# Binder Substitutions at the F91 Strand of a Putative Quinol Monooxygenase

An exposed phenylalanine on a strand near the end of the target chain gives this site its character: an aromatic, greasy surface bordered by charge. The target is a putative quinol monooxygenase from Pseudomonas, and the binder is a 77-residue minibinder. Structures and outcomes alike were computed, not measured in any experiment.

Target sequence: MFIEGVSTIHIQAAPDHHYELGVRLENIIEDFGAHPDCASYFVSRCTIDLDVWVVSSHWTTYAAMERHFTDPSLGRFMDLLASRAVRRIEFNSFFNKHSGHAVSLIGREAL

Starting design: EKELEALEEALKTDPEFRKALKKLLKKVAKKGAISSEEEAEKIAEELEKNPEKAKEILQPYLTFAMKNGMPFLDFDN

Structure prediction before any mutation:
Amino acid sequence: MFIEGVSTIHIQAAPDHHYELGVRLENIIEDFGAHPDCASYFVSRCTIDLDVWVVSSHWTTYAAMERHFTDPSLGRFMDLLASRAVRRIEFNSFFNKHSGHAVSLIGREAL
Amino acid sequence: EKELEALEEALKTDPEFRKALKKLLKKVAKKGAISSEEEAEKIAEELEKNPEKAKEILQPYLTFAMKNGMPFLDFDN
Repeated sequence: MFIEGVSTIHIQAAPDHHYELGVRLENIIEDFGAHPDCASYFVSRCTIDLDVWVVSSHWTTYAAMERHFTDPSLGRFMDLLASRAVRRIEFNSFFNKHSGHAVSLIGREAL
Repeated sequence: EKELEALEEALKTDPEFRKALKKLLKKVAKKGAISSEEEAEKIAEELEKNPEKAKEILQPYLTFAMKNGMPFLDFDN
């Protein structure tokens, strides 16, 4: 399986919301992983700072990840911001250069 | 649905949320997703005047933030 795109959402819980936040994040992403080019979509909690949560997703194509970013259902994250359940949210996305290595094994560089 | 009510209520009643959202729009403008800081201020004003449309108005900037990897909200900063 080749992963071309990785998306992370780093979320710091507001005081007294750290347990509730995990449940809300699972509800927000509940059907996002059903996309055929989505290899994974899940919520994790930092082992050292229990106020920190990360939503991670891994995509077999970069194009599919970019299309996902236009999905109106991502607006569900705006409700977290509005309810003051979080103090900080930060998005990052990554392109996995190693996912192209198998293509070069079939001689694409010779072109 | 119910999520729209929370965002709408915060825009009407939470000045710290409005301030944080305006900062976000200005950051997005500096990264080129909005043509200028003046336009970012107009968008912030439109959000306050039309809180029921907030998810629709903000959708392109959420998309931009996810693509470009940026802080989207920081009440402490």

The phenylalanine is F91. Around it lie target residues L74, M78, L81 and A82 on helices and I89 on the same strand, with D79 and the arginines R84, R87 and R88 supplying charge. In the starting design, the binder's last strand paired with the target strand through backbone hydrogen bonds, while its helices covered the greasy patch. Each design below was compared with the incumbent, the best design so far.

## L7V and K22R

L7, on the binder's first helix, rested against target A82. K22, on the second helix, had no lasting contact with the target. The L7V and K22R variant was predicted to show improved binding to the target, and both substitutions were carried forward. V7 still met A82 and also reached M78, while R22 remained without a partner. The greasy contact at position 7 may have helped, but the pair was not separated.

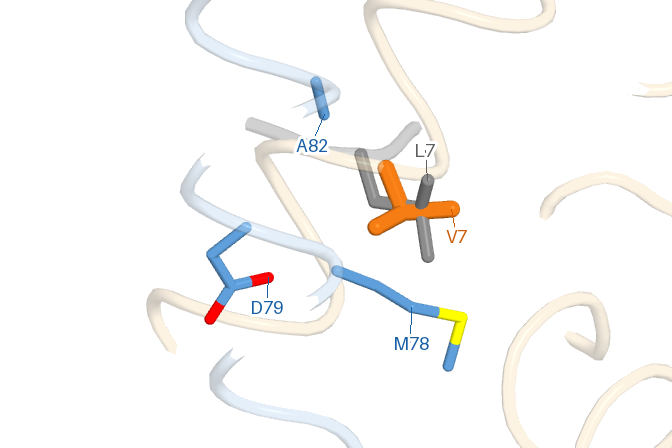
L7V beside target residues M78, D79 and A82, with the old side chain in gray, the new one in orange and the target in blue. Throughout, dashed lines are the polar contacts of just the one model drawn; the text follows the consensus of the predictions, so the two can differ.

## L58M, L62V and L73F

On the fourth helix, L58 touched target M78 and L62 lay against L74 and F91. On the strand, L73 covered L81 and paired with I89 through its backbone. In comparison to the incumbent, the binder carrying L58M, L62V and L73F showed no predicted change in affinity for the target, so the incumbent stayed. M58 kept its contact, V62 only grazed L74 and M78, and F73 spread over L81, V86, R87 and I89. The smaller side chain at 62 may have offset the larger one at 73.

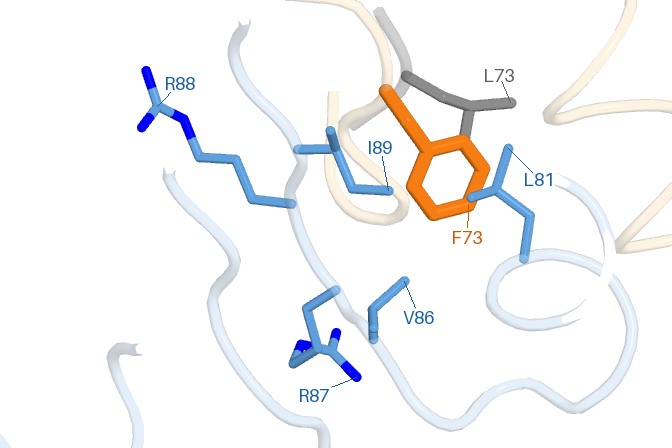
L73F beside target residues L81, V86, R87, R88 and I89.

## V7L, P71L and L73M

V7 touched target M78 and A82, P71 sat against E90 on the strand, and L73 covered L81 while pairing with I89. For V7L, P71L and L73M, the model expected binding to rise, and all three were carried forward, returning position 7 to leucine. L7 kept A82 and its backbone now hydrogen-bonded to D79. L71 moved to R88, and M73 preserved both the L81 contact and the backbone pairing. L71 may have suited the long, partly greasy side chain of R88 better than E90's acid, though the three substitutions were not tested apart.

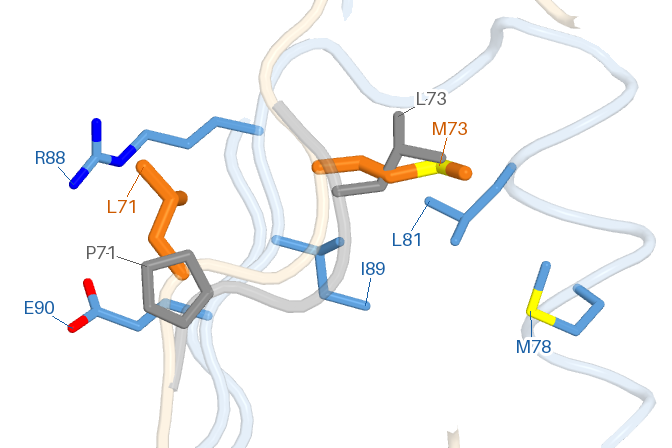
L73M and P71L beside target residues M78, L81, R88, I89 and E90.

## E3H, L71I and F75V

E3, on the first helix, lightly touched target D79. L71 lay against R88, and F75, in the closing loop, covered R84 and R87 while its backbone paired with R87. The E3H, L71I and F75V variant was predicted to show reduced binding to the target, and the incumbent stayed. H3 found no lasting contact, I71 touched both R88 and E90, and V75 kept the backbone pairing but lost R84. The loss of an aromatic surface beside the arginines is one plausible cause.

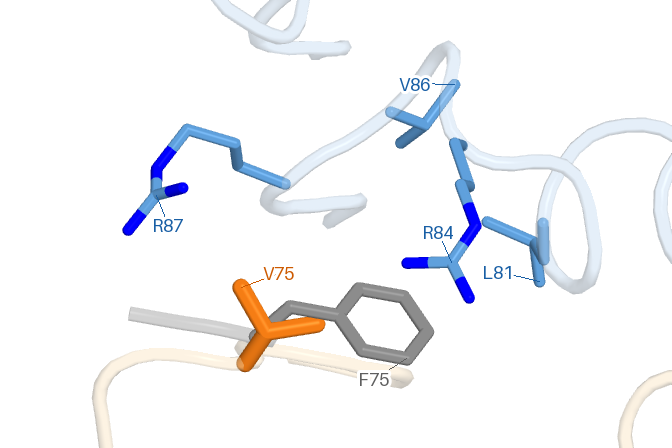
F75V beside target residues L81, R84, V86 and R87.

## L4G and Q59F

L4, on the first helix, brushed target D79. Q59, on the fourth, made slight contact with F69, T70, D71 and P72. In comparison to the incumbent, the binder carrying L4G and Q59F showed no predicted change in affinity for the target, and it was not adopted. G4's backbone hydrogen-bonded to D79, but the similar bond from L7 disappeared. F59 lay more fully against T70, D71, P72, L74 and G75. The exchange of one backbone bond for another may partly explain the even result; why F59's added contact brought no gain is unclear.

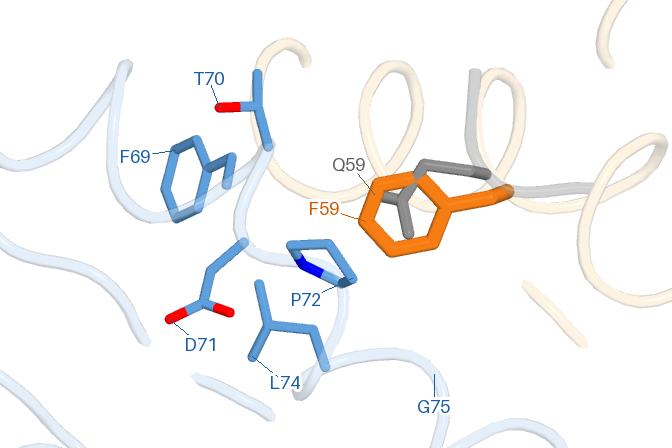
Q59F beside target residues F69, T70, D71, P72, L74 and G75.

## F17Y and A65G

F17, on the second helix, covered target L81 and A82, while A65, on the fourth, touched F91. For F17Y and A65G, the model expected binding to fall sharply, and the incumbent stayed. Neither new residue was placed reliably, so no contacts can be read. Tyrosine's added hydroxyl may have been unwelcome against greasy neighbors, but A65G could equally have contributed.

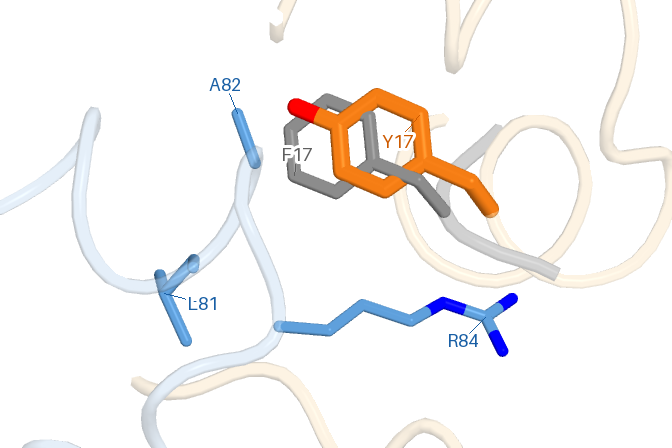
F17Y beside target residues L81, A82 and R84.

## A6E, Q59F and L62F

A6, on the first helix, touched target D79. Q59 lightly met F69, T70, D71 and P72, and L62 lay against L74 and F91. The A6E, Q59F and L62F variant was predicted to show greatly reduced binding to the target, and it was set aside. E6 formed a salt bridge with R24, F59 covered P72, L74, G75 and M78, and F62 met F77, M78 and F91. Meanwhile, T63 lost its side-chain hydrogen bond to the backbone of F69. Two bulky phenylalanines on one helix may have disturbed its fit.

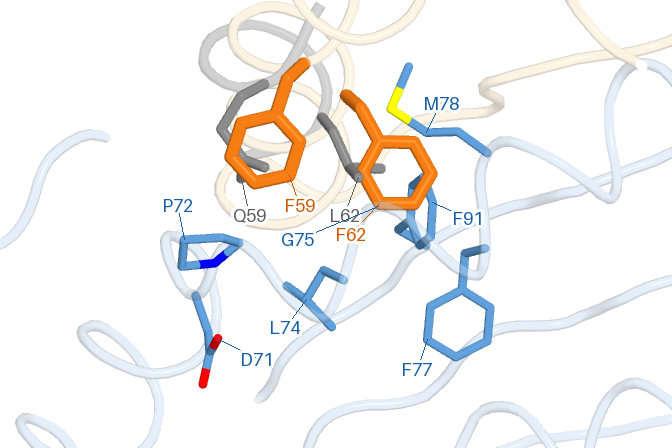
Q59F and L62F beside target residues D71, P72, L74, G75, F77, M78 and F91.

## E16Q, F17Y and L71I

E16, on the second helix, lightly touched target R84. F17 covered L81 and A82, and L71 lay against R88. In comparison to the incumbent, the binder carrying E16Q, F17Y and L71I showed a large predicted loss of affinity for the target, and the incumbent stayed. Q16 hydrogen-bonded to R84, Y17 kept its predecessor's contacts, and I71 touched R88 and E90. These contacts do not explain the size of the loss; a polar hydroxyl near L81 and A82 is a possible factor.

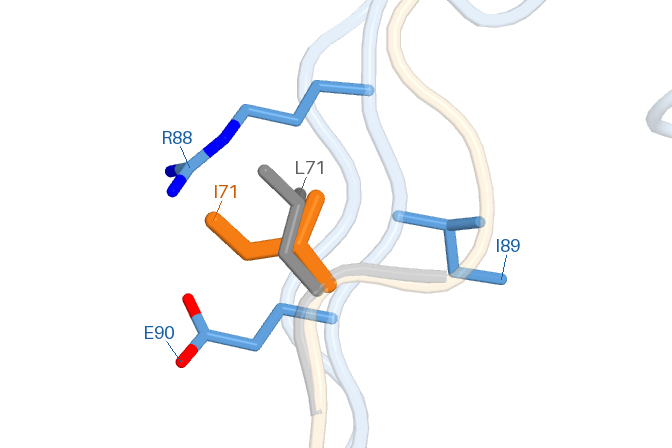
L71I beside target residues R88, I89 and E90.

## K55Q, F72Y and D74E

K55, on the fourth helix, touched target G75 and formed a salt bridge with D79. F72, on the strand, covered M78, L81, I89 and F91 while pairing with I89. D74 contacted R88 and bridged to it. For K55Q, F72Y and D74E, the model expected binding to fall sharply, and none was kept. Q55 hydrogen-bonded to the backbone of P72 but lost D79, Y72 met only R88, and E74 kept its salt bridge. The backbone pairing of M73 also vanished. Tyrosine's polarity may have disfavored the greasy pocket.

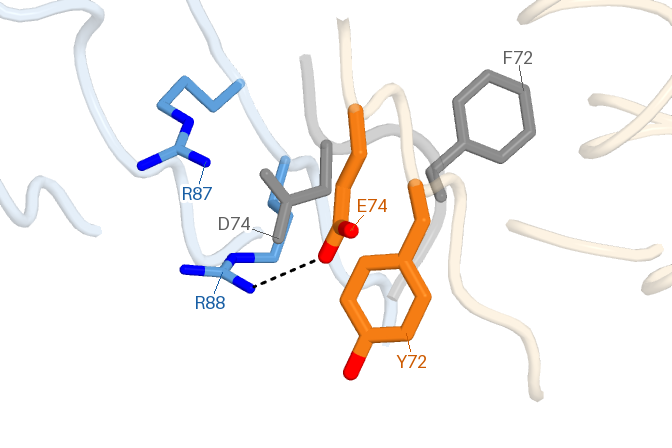
F72Y and D74E beside target residues R87 and R88, with the old binder laid onto the new pose.

## L7E and M66K

L7 touched target A82 and hydrogen-bonded to D79 through its backbone. M66, on the fourth helix, filled the space among I9, F69, L74 and F91. The L7E and M66K variant was predicted to show greatly reduced binding to the target, and the incumbent stayed. Neither new side chain had a dependable position. Placing charge on two greasy contact positions probably carried a cost, though its division between them is unknown.

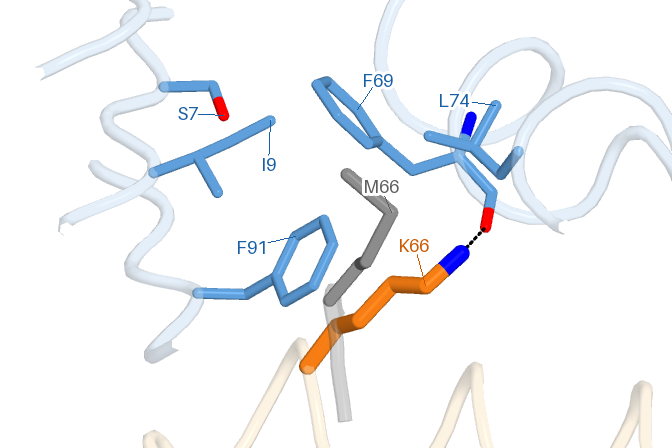
M66K beside target residues S7, I9, F69, L74 and F91.

## A10Y and M66W

A10, on the first helix, rested against target A82, and M66 met I9, F69, L74 and F91. In comparison to the incumbent, the binder carrying A10Y and M66W showed a large predicted loss of affinity for the target, and it was not adopted. Y10 touched A82 and R84. W66 kept the old contacts and added S7, H68 and F77, yet L7 lost its backbone bond to D79 and F72 lost M78. The added bulk may have shifted the helices, despite the wider local contact.

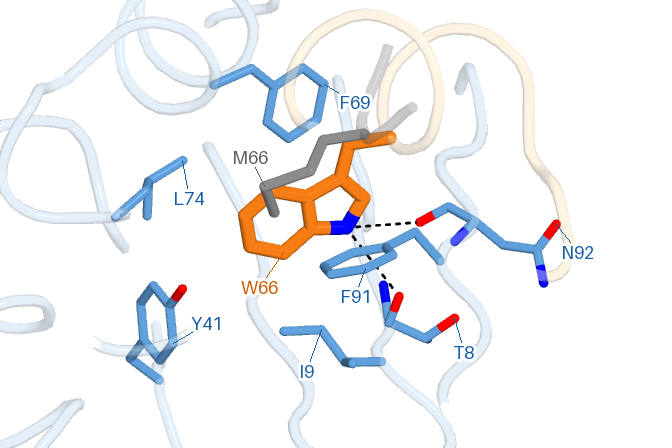
M66W beside target residues T8, I9, Y41, F69, L74, F91 and N92.

## K55E and F72W

K55 touched target G75 and bridged to D79, while F72 covered M78, L81, I89 and F91 and paired with I89. For K55E and F72W, the model expected binding to fall sharply, and the incumbent stayed. E55 had no lasting contact. W72 kept the backbone pairing and met I89 and F91, but lost M78 and L81. Reversing the charge opposite D79 was probably unfavorable, with the larger aromatic ring a second possible cause.

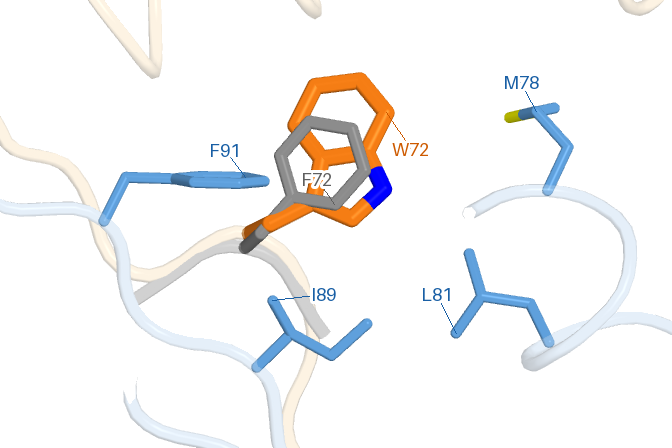
F72W beside target residues M78, L81, I89 and F91.

## A6T, L21I and F72L

A6 touched target D79, L21, on the second helix, grazed M78, and F72 covered M78, L81, I89 and F91 while pairing with I89. The A6T, L21I and F72L variant was predicted to show greatly reduced binding to the target, and it was set aside. T6 made slight contact with D79 and A82, I21 had none that lasted, and L72 kept the backbone pairing but otherwise met only F91. Leucine's smaller, non-aromatic side chain may have left the pocket underfilled.

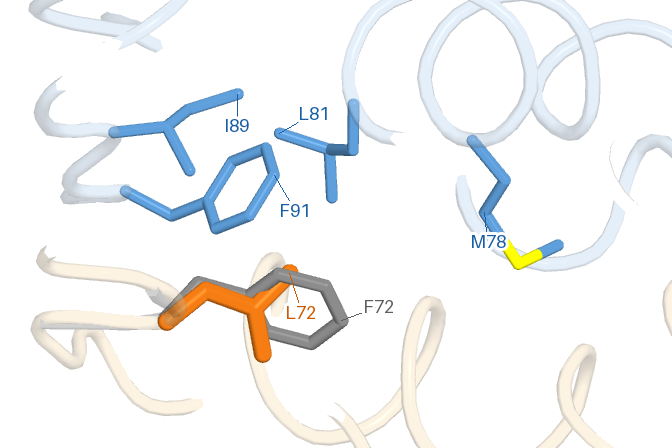
F72L beside target residues M78, L81, I89 and F91.

## A6E and L62F

A6 touched target D79, and L62 lay against L74 and F91. This pair had appeared earlier alongside Q59F; here Q59 was retained. In comparison to the incumbent, the binder carrying A6E and L62F showed no predicted change in affinity for the target, so the incumbent stayed. E6 bridged to R24 and its backbone hydrogen-bonded to D79, while F62 met L74, F77, M78 and F91. The earlier large loss therefore depended on adding Q59F to this pair, possibly through crowding.

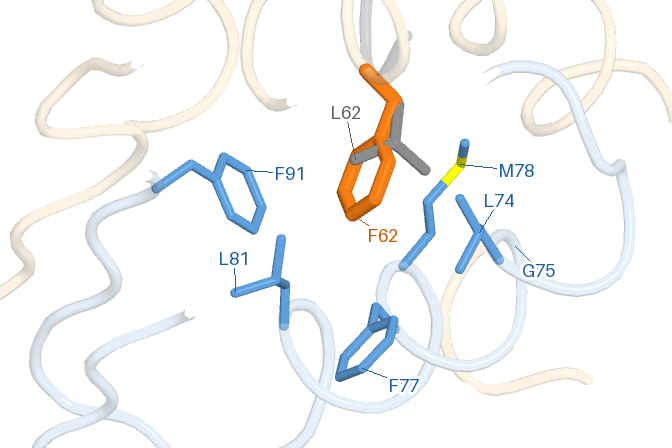
L62F beside target residues L74, G75, F77, M78, L81 and F91.

## E3Q and E16D

E3 lightly touched target D79, and E16 did the same with R84. For E3Q and E16D, the model expected binding to hold, and the incumbent stayed. Q3 had no lasting contact, and D16 still only grazed R84. Both positions contributed little contact beforehand, which may be why the changes mattered little.

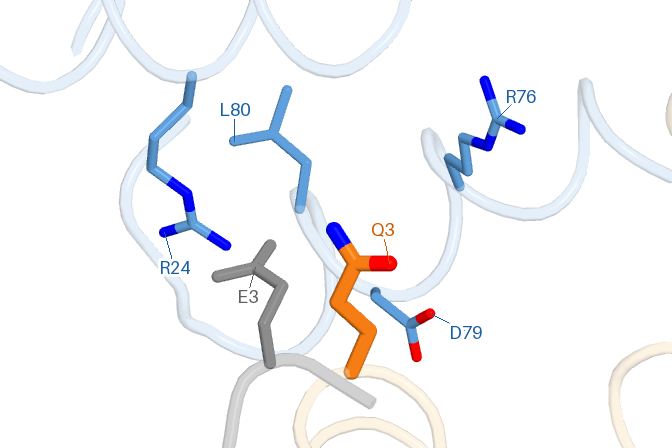
E3Q beside target residues R24, R76, D79 and L80.

## K55R, L58R and D76E

K55 touched target G75 and bridged to D79, L58 grazed M78, and D76, in the closing loop, bridged to R87. The K55R, L58R and D76E variant was predicted to show greatly reduced binding to the target, and the incumbent stayed. R55 lost D79 and only skimmed P72. R58 hydrogen-bonded to the backbone of G75 and touched M78, while E76 kept its salt bridge. Losing the bridge to D79 may have contributed, even though arginine preserved the positive charge.

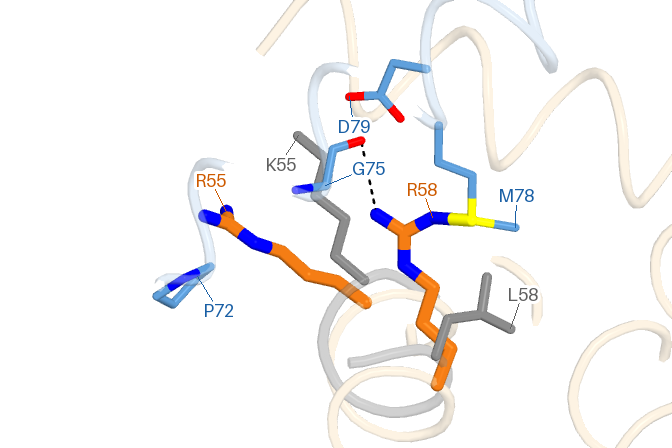
L58R and K55R beside target residues P72, G75, M78 and D79.

## The Best Design

The overall best was the design that emerged from V7L, P71L and L73M. It differed from the start by K22R, P71L and L73M, with L7 restored, and its predicted binding was far better than the starting design's.

Best design: EKELEALEEALKTDPEFRKALRKLLKKVAKKGAISSEEEAEKIAEELEKNPEKAKEILQPYLTFAMKNGMLFMDFDN

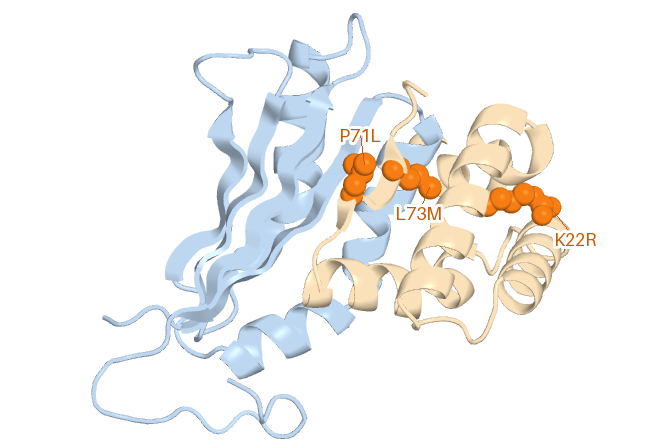
The whole final complex, with the target in pale blue, the binder in pale orange and the side chains that differ from the start as orange spheres.

## What This Target Wants from a Binder

The predictions favor a greasy core around target F91, a paired strand beside it and well-placed charges at the rim. Binder F72 anchored the core: tyrosine, tryptophan and leucine all appeared in designs with large predicted losses, although never alone. M66 also looked demanding, since lysine and tryptophan each accompanied a large loss. F17 is best kept, as tyrosine did so twice, again with other substitutions. L62 was more forgiving: valine and phenylalanine each appeared in a design that held level.

Position 7 accepted leucine or valine, while glutamate came with a large loss. On the strand, the gain that included L71 and M73 supports greasy side chains there, with leucine favored over isoleucine at 71, though neither position was isolated. The backbone pairing with I89, F91 and R87 deserves protection, as does F75 beside the arginines.

At the rim, K55 faced D79, and glutamine, glutamate and arginine all coincided with large losses; lysine remains the safest choice. D14, D74 and D76 suited the target's arginines. Glutamate preserved the salt bridges at 74 and 76, but only in designs that fared much worse overall. The predictions advise against charge in the greasy core, extra bulk at A10 or M66, and treating more contact as better binding in itself.